# Tuning a nanobody against a DUF4926 domain

Target, a DUF4926 domain-containing protein from a Chloroflexia bacterium: MHEYDIVEVTSDHPELAPGLTSGTRGVIVDLPANSSVAAVEFALSGDIDVFLLDVGQLRPVNASNRQGFDISQD

Starting nanobody: QVQLVESGGGLVQAGGSLRLSCAASGSTSSISREGWYRQAPGKERELVAAITKKIGQTYYADSVKGRFTISRDNAKNTVYLQMNSLKPEDTAVYYCAAHLSGRIGLYWGQGTQVTVSS

Predicted structure:
């Protein structure tokens, strides 16, 4: 997992934002080498905001054959 | 389009306190997150503390938890780092950095030296 990777949250985070639900995608904008916390930028309901998330709550978005279509959410 | 200016560094005895300030100017409405980083001679730059603009989440490196406090004054576009119980290993150049929404990379200040004598 690297800075500027596209990631998705693996659980809901209503304490951060109502629209930040499992599967929501964002971009890592800061990933300190000695930290388990990443700063992730999300576009939620027309706003672009950064939240701090534990890297264990993030999954890199790969070309996974097991997932449905990302297209349906654009 | 954003300028960051750190202040408040200096020489302090171990056990003492300092308060760093990072004043932001220019197109500050795009700032989504600010952080304090430090770099000691011969070491990599490390994140010390961060704060997000929207909900004010804070992060602290394990080495500073309980001793340092980050805060933000939105009216002044200024971020503070209160450093208490300082140790010689806290000696470093401290940098303020900001992330702007939709931009790649961080915008950096010039740095301020903190020296903690034993």
């Amino acid at each position: 997992m690297h800075e500027y990777d596209i990631v998705e949250v693996t659980s809901d985070h209503p304490e951060l934002a109502p629209g930040l639900t499992s599967g929501t995608r964002g971009v890592i904008v800061d990933l300190p080498a000695n930290s388990s916390v990443a700063a992730v930028e999300f576009a939620l309901s027309g706003d672009i905001d950064v939240f701090l998330l534990d890297v264990g709550q993030l999954r890199p978005v790969n070309a996974s054959n097991r997932q449905g279509f990302d297209i349906s959410q654009d | 389009q954003v300028q960051l200016v750190e202040s408040g560094g200096g020489l302090v005895q171990a056990g003492g306190s300092l308060r760093l300030s990072c004043a932001a100017s220019g197109s500050t409405s795009s700032i989504s997150r600010e952080g304090w980083y430090r770099q000691a001679p011969g070491k990599e730059r490390e994140l010390v503390a961060a704060i997000t603009k929207k909900i004010g989440q804070t992060y602290y490196a394990d080495s500073v938890k309980g001793r340092f406090t980050i805060s933000r004054d939105n009216a002044k576009n200024t971020v503070y780092l209160q450093m208490n119980s300082l140790k010689p290993e806290d000696t470093a150049v401290y940098y303020c950095a900001a992330h702007l929404s939709g931009r790649i990379g961080l915008y950096w200040g010039q740095g301020t030296q903190v020296t903690v004598s034993s």

The site on the target was mostly strand surface, mixing hydrophobic residues (Tyr4, Val29, Val37, Ala39, Ile48, Val50, Phe51, Leu52) with acidic ones (Asp30, Glu41, Asp47, Asp49). Loops added Leu16, Pro32, Asn34 and Ser35. Numbering runs straight along each chain, with no antibody scheme.

All structures and binding effects here were computed, not measured in a lab. Each mutant was compared with the parent, meaning the best design up to that point.

## CDR3 and the end of CDR2

The first swap was Ser101 to Ala in the binder's CDR3. The serine rested against the target's Ile48 and hydrogen-bonded to its backbone. The predicted binding call was no change. Alanine kept the packing without the hydrogen bond, so the hydroxyl probably contributed little. Ser101 stayed.

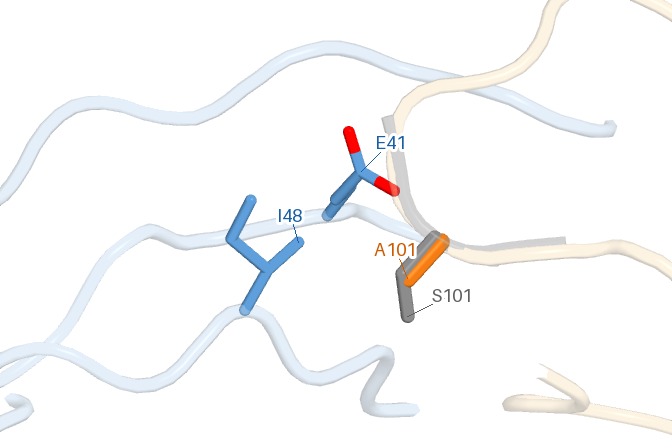
Ser101 to Ala beside Glu41 and Ile48, with the old side chain in gray, the new one in orange and target residues in blue. Throughout, dashed lines are the polar contacts of just the one model drawn; the text follows the consensus of the predictions, so the two can differ.

Binder Tyr59, in CDR2, lay against the target's Ser35 and Val37 and hydrogen-bonded to Ser35. Swapping Tyr59 to Phe was binding-neutral in the model. The ring still touched both residues, but the hydrogen bond went, as did the one from binder Ser101. The tyrosine hydroxyl looked dispensable, though removing it earned nothing, and the parent stood.

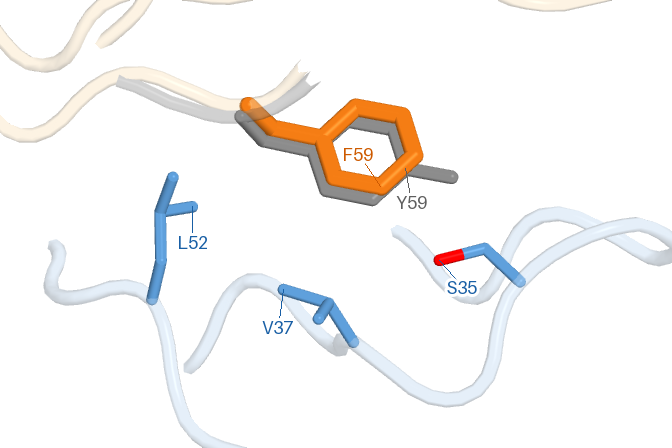
Tyr59 to Phe, with target Ser35, Val37 and Leu52.

Next came binder Gly102 to Asn, at a CDR3 position whose backbone hydrogen-bonded to the target's Glu41. Next to the parent, this mutant was predicted to bind about equally well. Its pose was too uncertain to show what the asparagine did, and the glycine was kept.

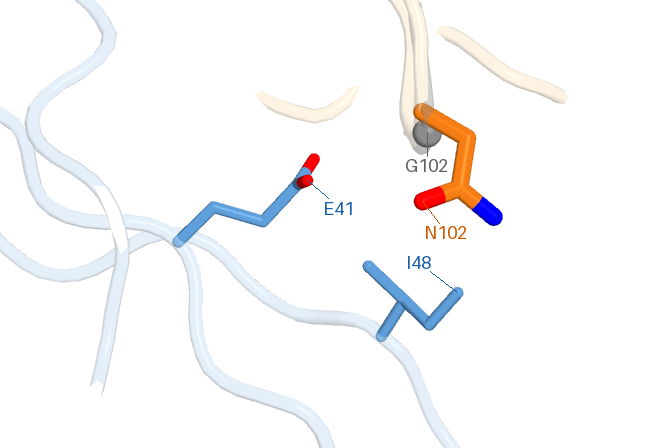
Gly102 to Asn, with target Glu41 and Ile48.

Binder Ile104 to Asp put a negative charge where CDR3 had leaned on the target's Tyr4. Computed binding was essentially unaltered. One might have expected a penalty near such an acidic target, but the mutant could not be placed reliably, so there were no contacts to interpret. The swap was dropped.

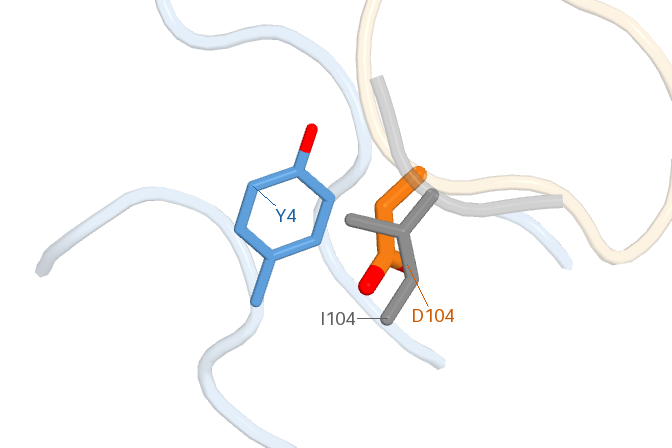
Ile104 to Asp, with target Tyr4.

Binder Leu100 to Val shortened a CDR3 side chain that only grazed the target's Glu41. The predicted call was no change. This pose was also uncertain, although a residue so lightly involved plausibly had little to lose. Leu100 remained.

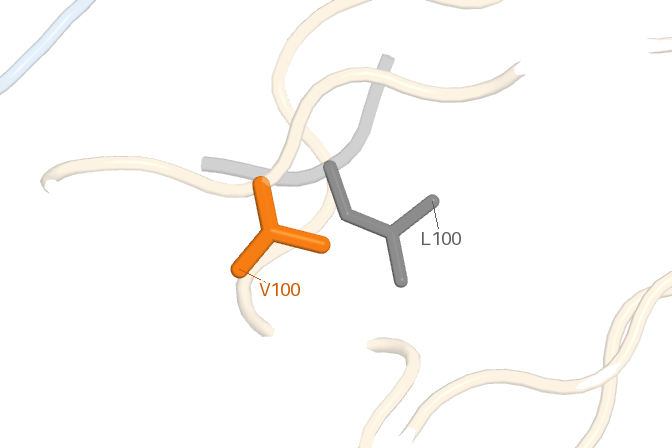
Leu100 to Val, with no target residue close enough to draw.

## CDR2 and the flank of CDR3

Binder Tyr59 to Gln replaced the ring that sat on the target's Ser35 and Val37 with a flexible amide. It was a large predicted gain for binding, and this mutant became the parent. Gln59 packed against Val37 and hydrogen-bonded to its backbone, while binder Lys54 picked up a contact with the target's Phe51.

An amide can both donate and accept hydrogen bonds, which suits the exposed backbone of a strand. Since Phe had changed nothing, simply losing the hydroxyl was an unlikely explanation. More probably, a slimmer polar side chain reached a partner that neither ring did and let CDR2 settle better.

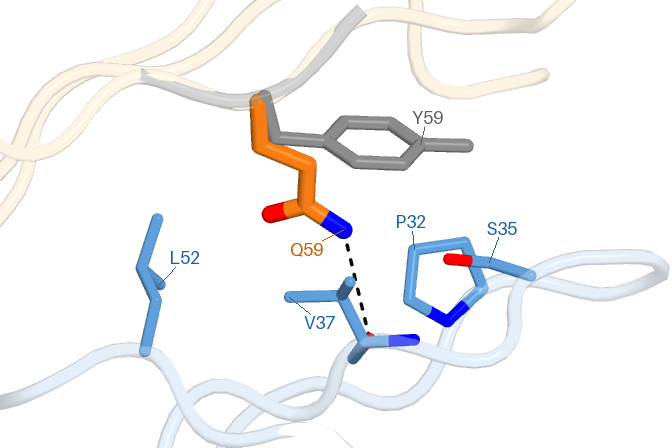
Tyr59 to Gln, with the old binder laid onto the new pose and target Pro32, Ser35, Val37 and Leu52 drawn.

Binder Arg103, in CDR3, had no consistent contact with the target. With Arg103 swapped to Tyr, the nanobody was expected to bind about as well as the parent. Tyrosine found no lasting partner either, suggesting that this side chain lay outside the working interface. The arginine stayed.

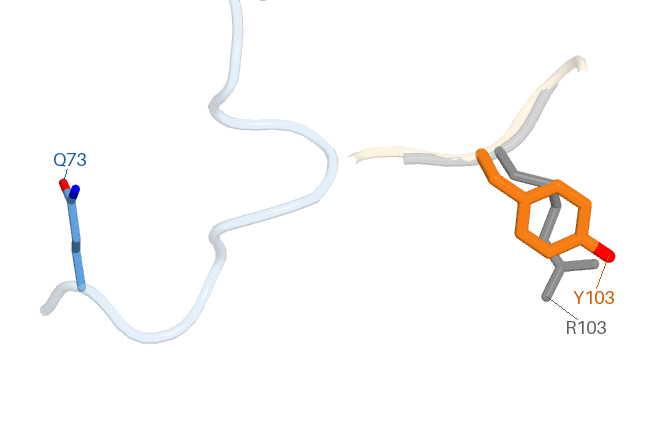
Arg103 to Tyr, with target Gln73.

Binder Lys54 to Arg kept the positive charge at a CDR2 position that formed a salt bridge with the target's Asp49 and packed against Asp49 and Phe51. The computation gave weaker binding, so lysine was retained. Arginine had preserved those contacts and even added a salt bridge to the target's Asp47, so the contacts did not explain the loss. Exposed salt bridges often repay little of the cost of shedding water and immobilizing a long side chain, which may have mattered here.

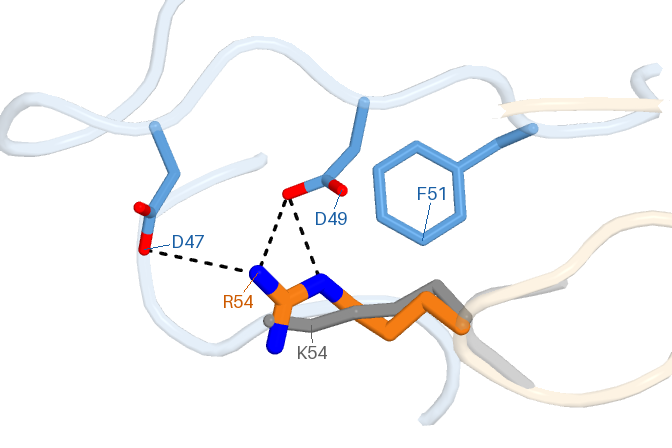
Lys54 to Arg, with target Asp47, Asp49 and Phe51.

Binder Thr52 to Val exchanged a hydroxyl for a methyl where CDR2 touched the target's Val50 and Leu52. The predicted binding call was a loss. Valine touched the same pair, but binder Lys54 came away from the target's Phe51. Although its partners were hydrophobic, the threonine may have used its hydroxyl to hold the loop in shape, and it was kept.

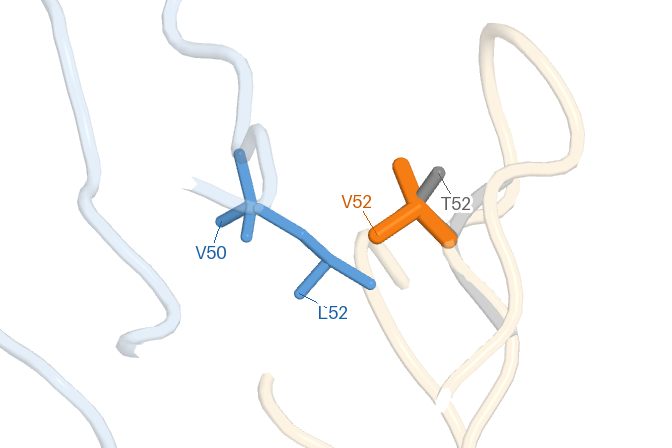
Thr52 to Val, with target Val50 and Leu52.

## CDR3 along Tyr4, Glu41 and Ile48 of the target

Binder Ile104 to Val trimmed one carbon from the side chain resting on the target's Tyr4. The swap was modelled as binding-neutral and was not adopted. Valine still reached Tyr4, so the extra carbon apparently did little.

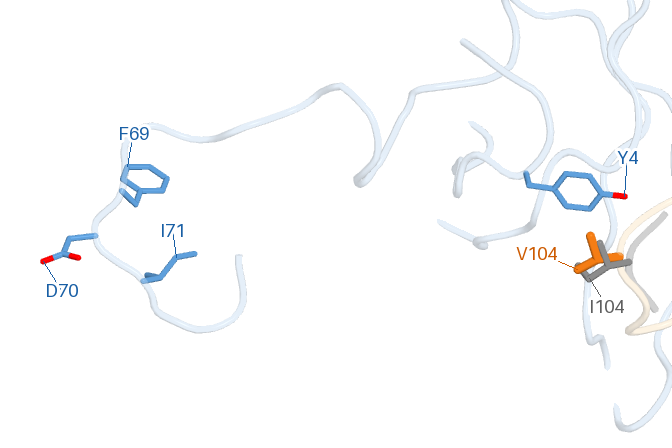
Ile104 to Val, with target Tyr4, Phe69, Asp70 and Ile71.

Binder His99 packed against the target's Val29 and hydrogen-bonded to Glu41. Compared with the parent, the His99 to Lys mutant was predicted to bind equally well. Lysine kept the Val29 contact and turned the hydrogen bond into a salt bridge. Either polar partner seemed to satisfy Glu41, with no net reward for a full charge, so histidine stayed.

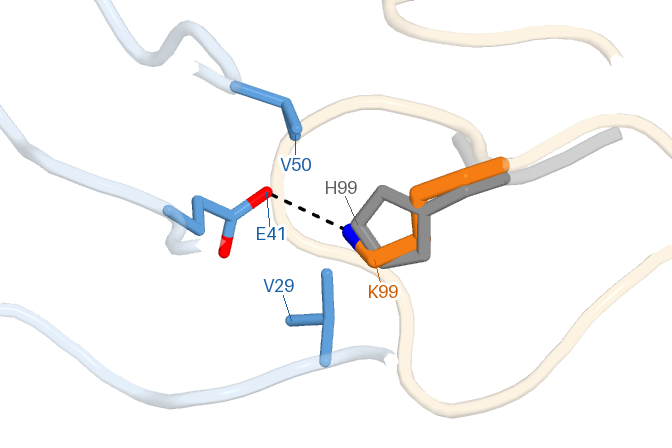
His99 to Lys, with target Val29, Glu41 and Val50.

Binder Tyr107 to Ser removed a ring at the end of CDR3 that had no stable hold on the target. Computed binding came out about the same. Serine made no regular contact either, as would be expected away from the interface, and the parent was unchanged.

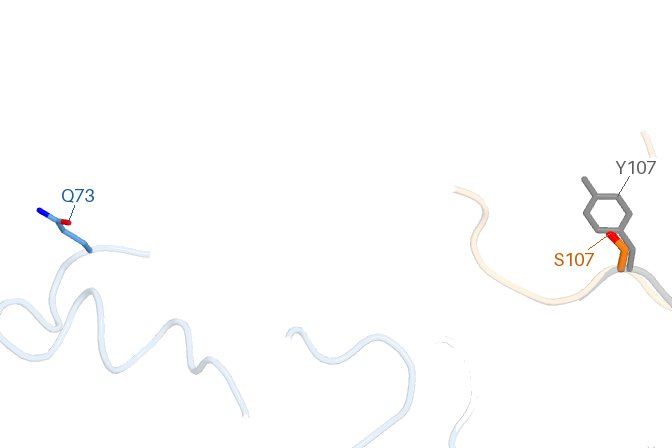
Tyr107 to Ser, with target Gln73.

Binder Ile104 to Arg put a long, positive side chain in place of the branched one touching the target's Tyr4. The predicted call was a gain, and this became the new parent. Arginine also packed against Tyr4, with no new salt bridge, so the contacts alone did not account for the improvement.

Its flat guanidinium group may have suited the aromatic ring better than Ile, Val or Asp did, and the target's overall negative charge may have helped. Charge alone was a doubtful explanation, because Asp had shown no penalty, albeit in an earlier parent and an uncertain pose.

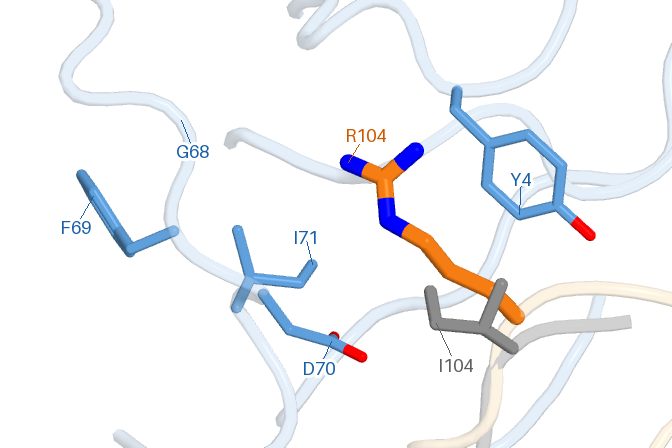
Ile104 to Arg, with target Tyr4, Gly68, Phe69, Asp70 and Ile71.

Binder Ser101 to Ala was then tried in this parent, where the serine still packed on the target's Ile48 and hydrogen-bonded to its backbone. The swap was again neutral for predicted binding. Alanine kept only the packing, reinforcing the impression that this hydrogen bond was optional. Serine was retained.

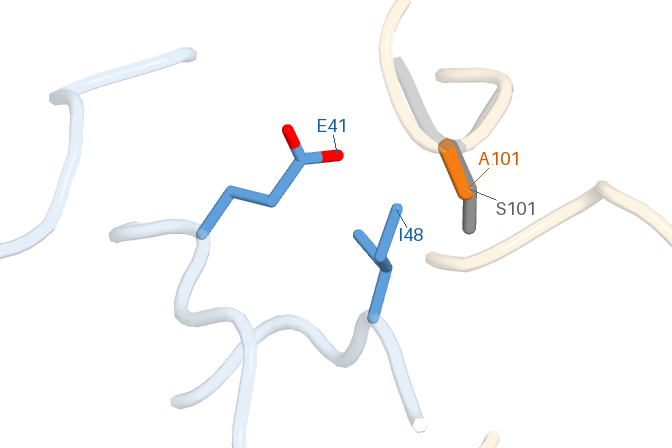
Ser101 to Ala, with target Glu41 and Ile48.

## CDR1 and CDR2 around the target's Val50 to Leu52

Binder Arg33, in CDR1, formed a salt bridge with the target's Asp30 and packed against Asp30, Ala39 and Val50. The Arg33 to Tyr mutant was predicted to bind better than the parent and replaced it. Tyrosine hydrogen-bonded to Asp30, kept the packing and extended it to the target's Leu52, which binder Gln59 now touched as well. The likely advantage was that the ring covered a hydrophobic patch while its hydroxyl still gave the aspartate a partner.

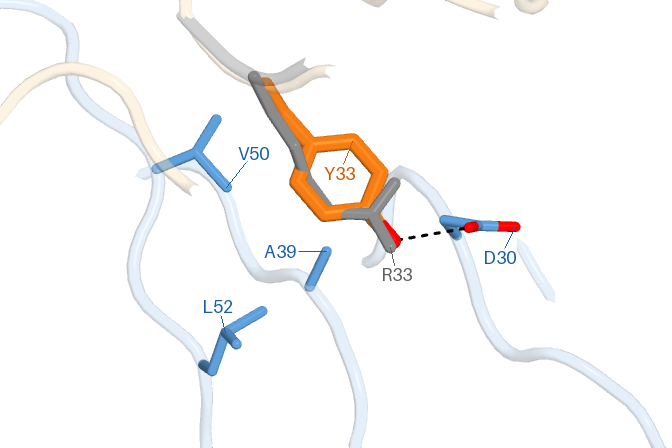
Arg33 to Tyr, with target Asp30, Ala39, Val50 and Leu52.

Binder Gln57 to Leu changed a CDR2 residue that lay on the target's Phe51 and Leu52 and hydrogen-bonded to the Leu52 backbone. The computed result was weaker binding, so Gln57 stayed. Leucine kept the packing and added the target's Leu16, but the hydrogen bond was gone and binder Lys54 lost contact with Phe51. Extra hydrophobic contact probably could not make up for leaving a strand's backbone group without its partner.

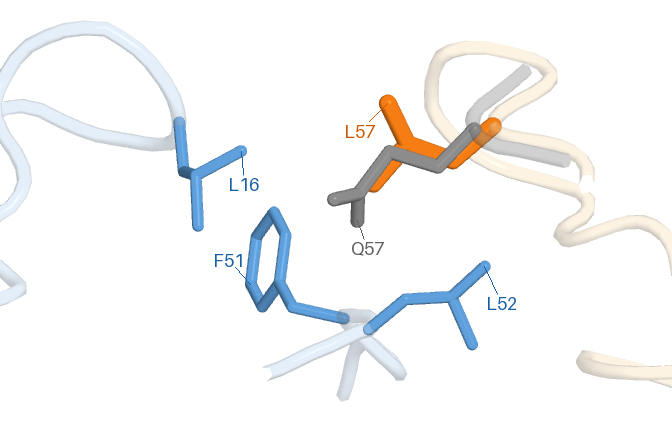
Gln57 to Leu, with target Leu16, Phe51 and Leu52.

## The whole interface

The best design carried Arg33 to Tyr, Tyr59 to Gln and Ile104 to Arg. It was predicted to bind far better than the starting nanobody, with a confidently modelled interface.

Final nanobody: QVQLVESGGGLVQAGGSLRLSCAASGSTSSISYEGWYRQAPGKERELVAAITKKIGQTQYADSVKGRFTISRDNAKNTVYLQMNSLKPEDTAVYYCAAHLSGRRGLYWGQGTQVTVSS

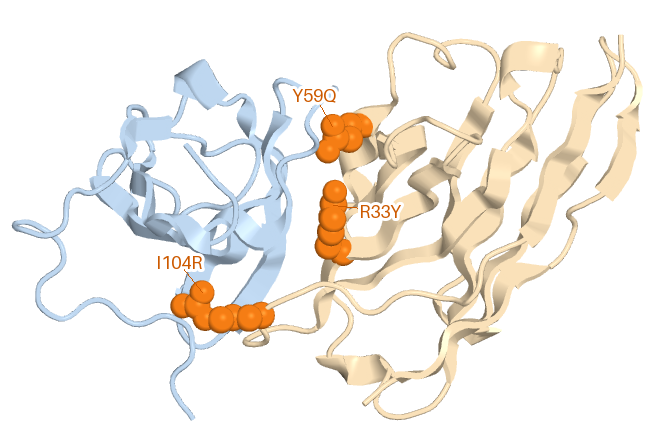
The final complex, with the target in pale blue, the binder in pale orange and the side chains that differ from the start as orange spheres.

In this model, binder Gln59 hydrogen-bonded to the target's Ser35 instead of the Val37 backbone, so its exact partner was uncertain. Binder Lys54 still lay against Asp49 and Phe51, but without its salt bridge.

Overall, the predictions favored covering the target's hydrophobic strands with side chains that also offered a polar group. On the binder, that meant tyrosine at 33, spanning the target's Asp30, Ala39, Val50 and Leu52, and glutamines at 57 and 59, near the Leu52 backbone and the Ser35 and Val37 region. Threonine was preferred at binder position 52, lysine at 54, and arginine at 104 against the target's Tyr4. Binder position 99 accepted His or Lys opposite Glu41, while the swaps at 101, 103 and 107 hardly mattered.

Binder Tyr37 also hydrogen-bonded to the target's Asp30, and the CDR3 backbone to Glu41 and Tyr4, though the worth of those bonds was never isolated. The predictions argued against an aromatic ring at binder position 59, against purely hydrophobic replacements for Thr52 or Gln57, and against arginine at 54. Despite the acidic surface, an added salt bridge was no guarantee of better predicted binding.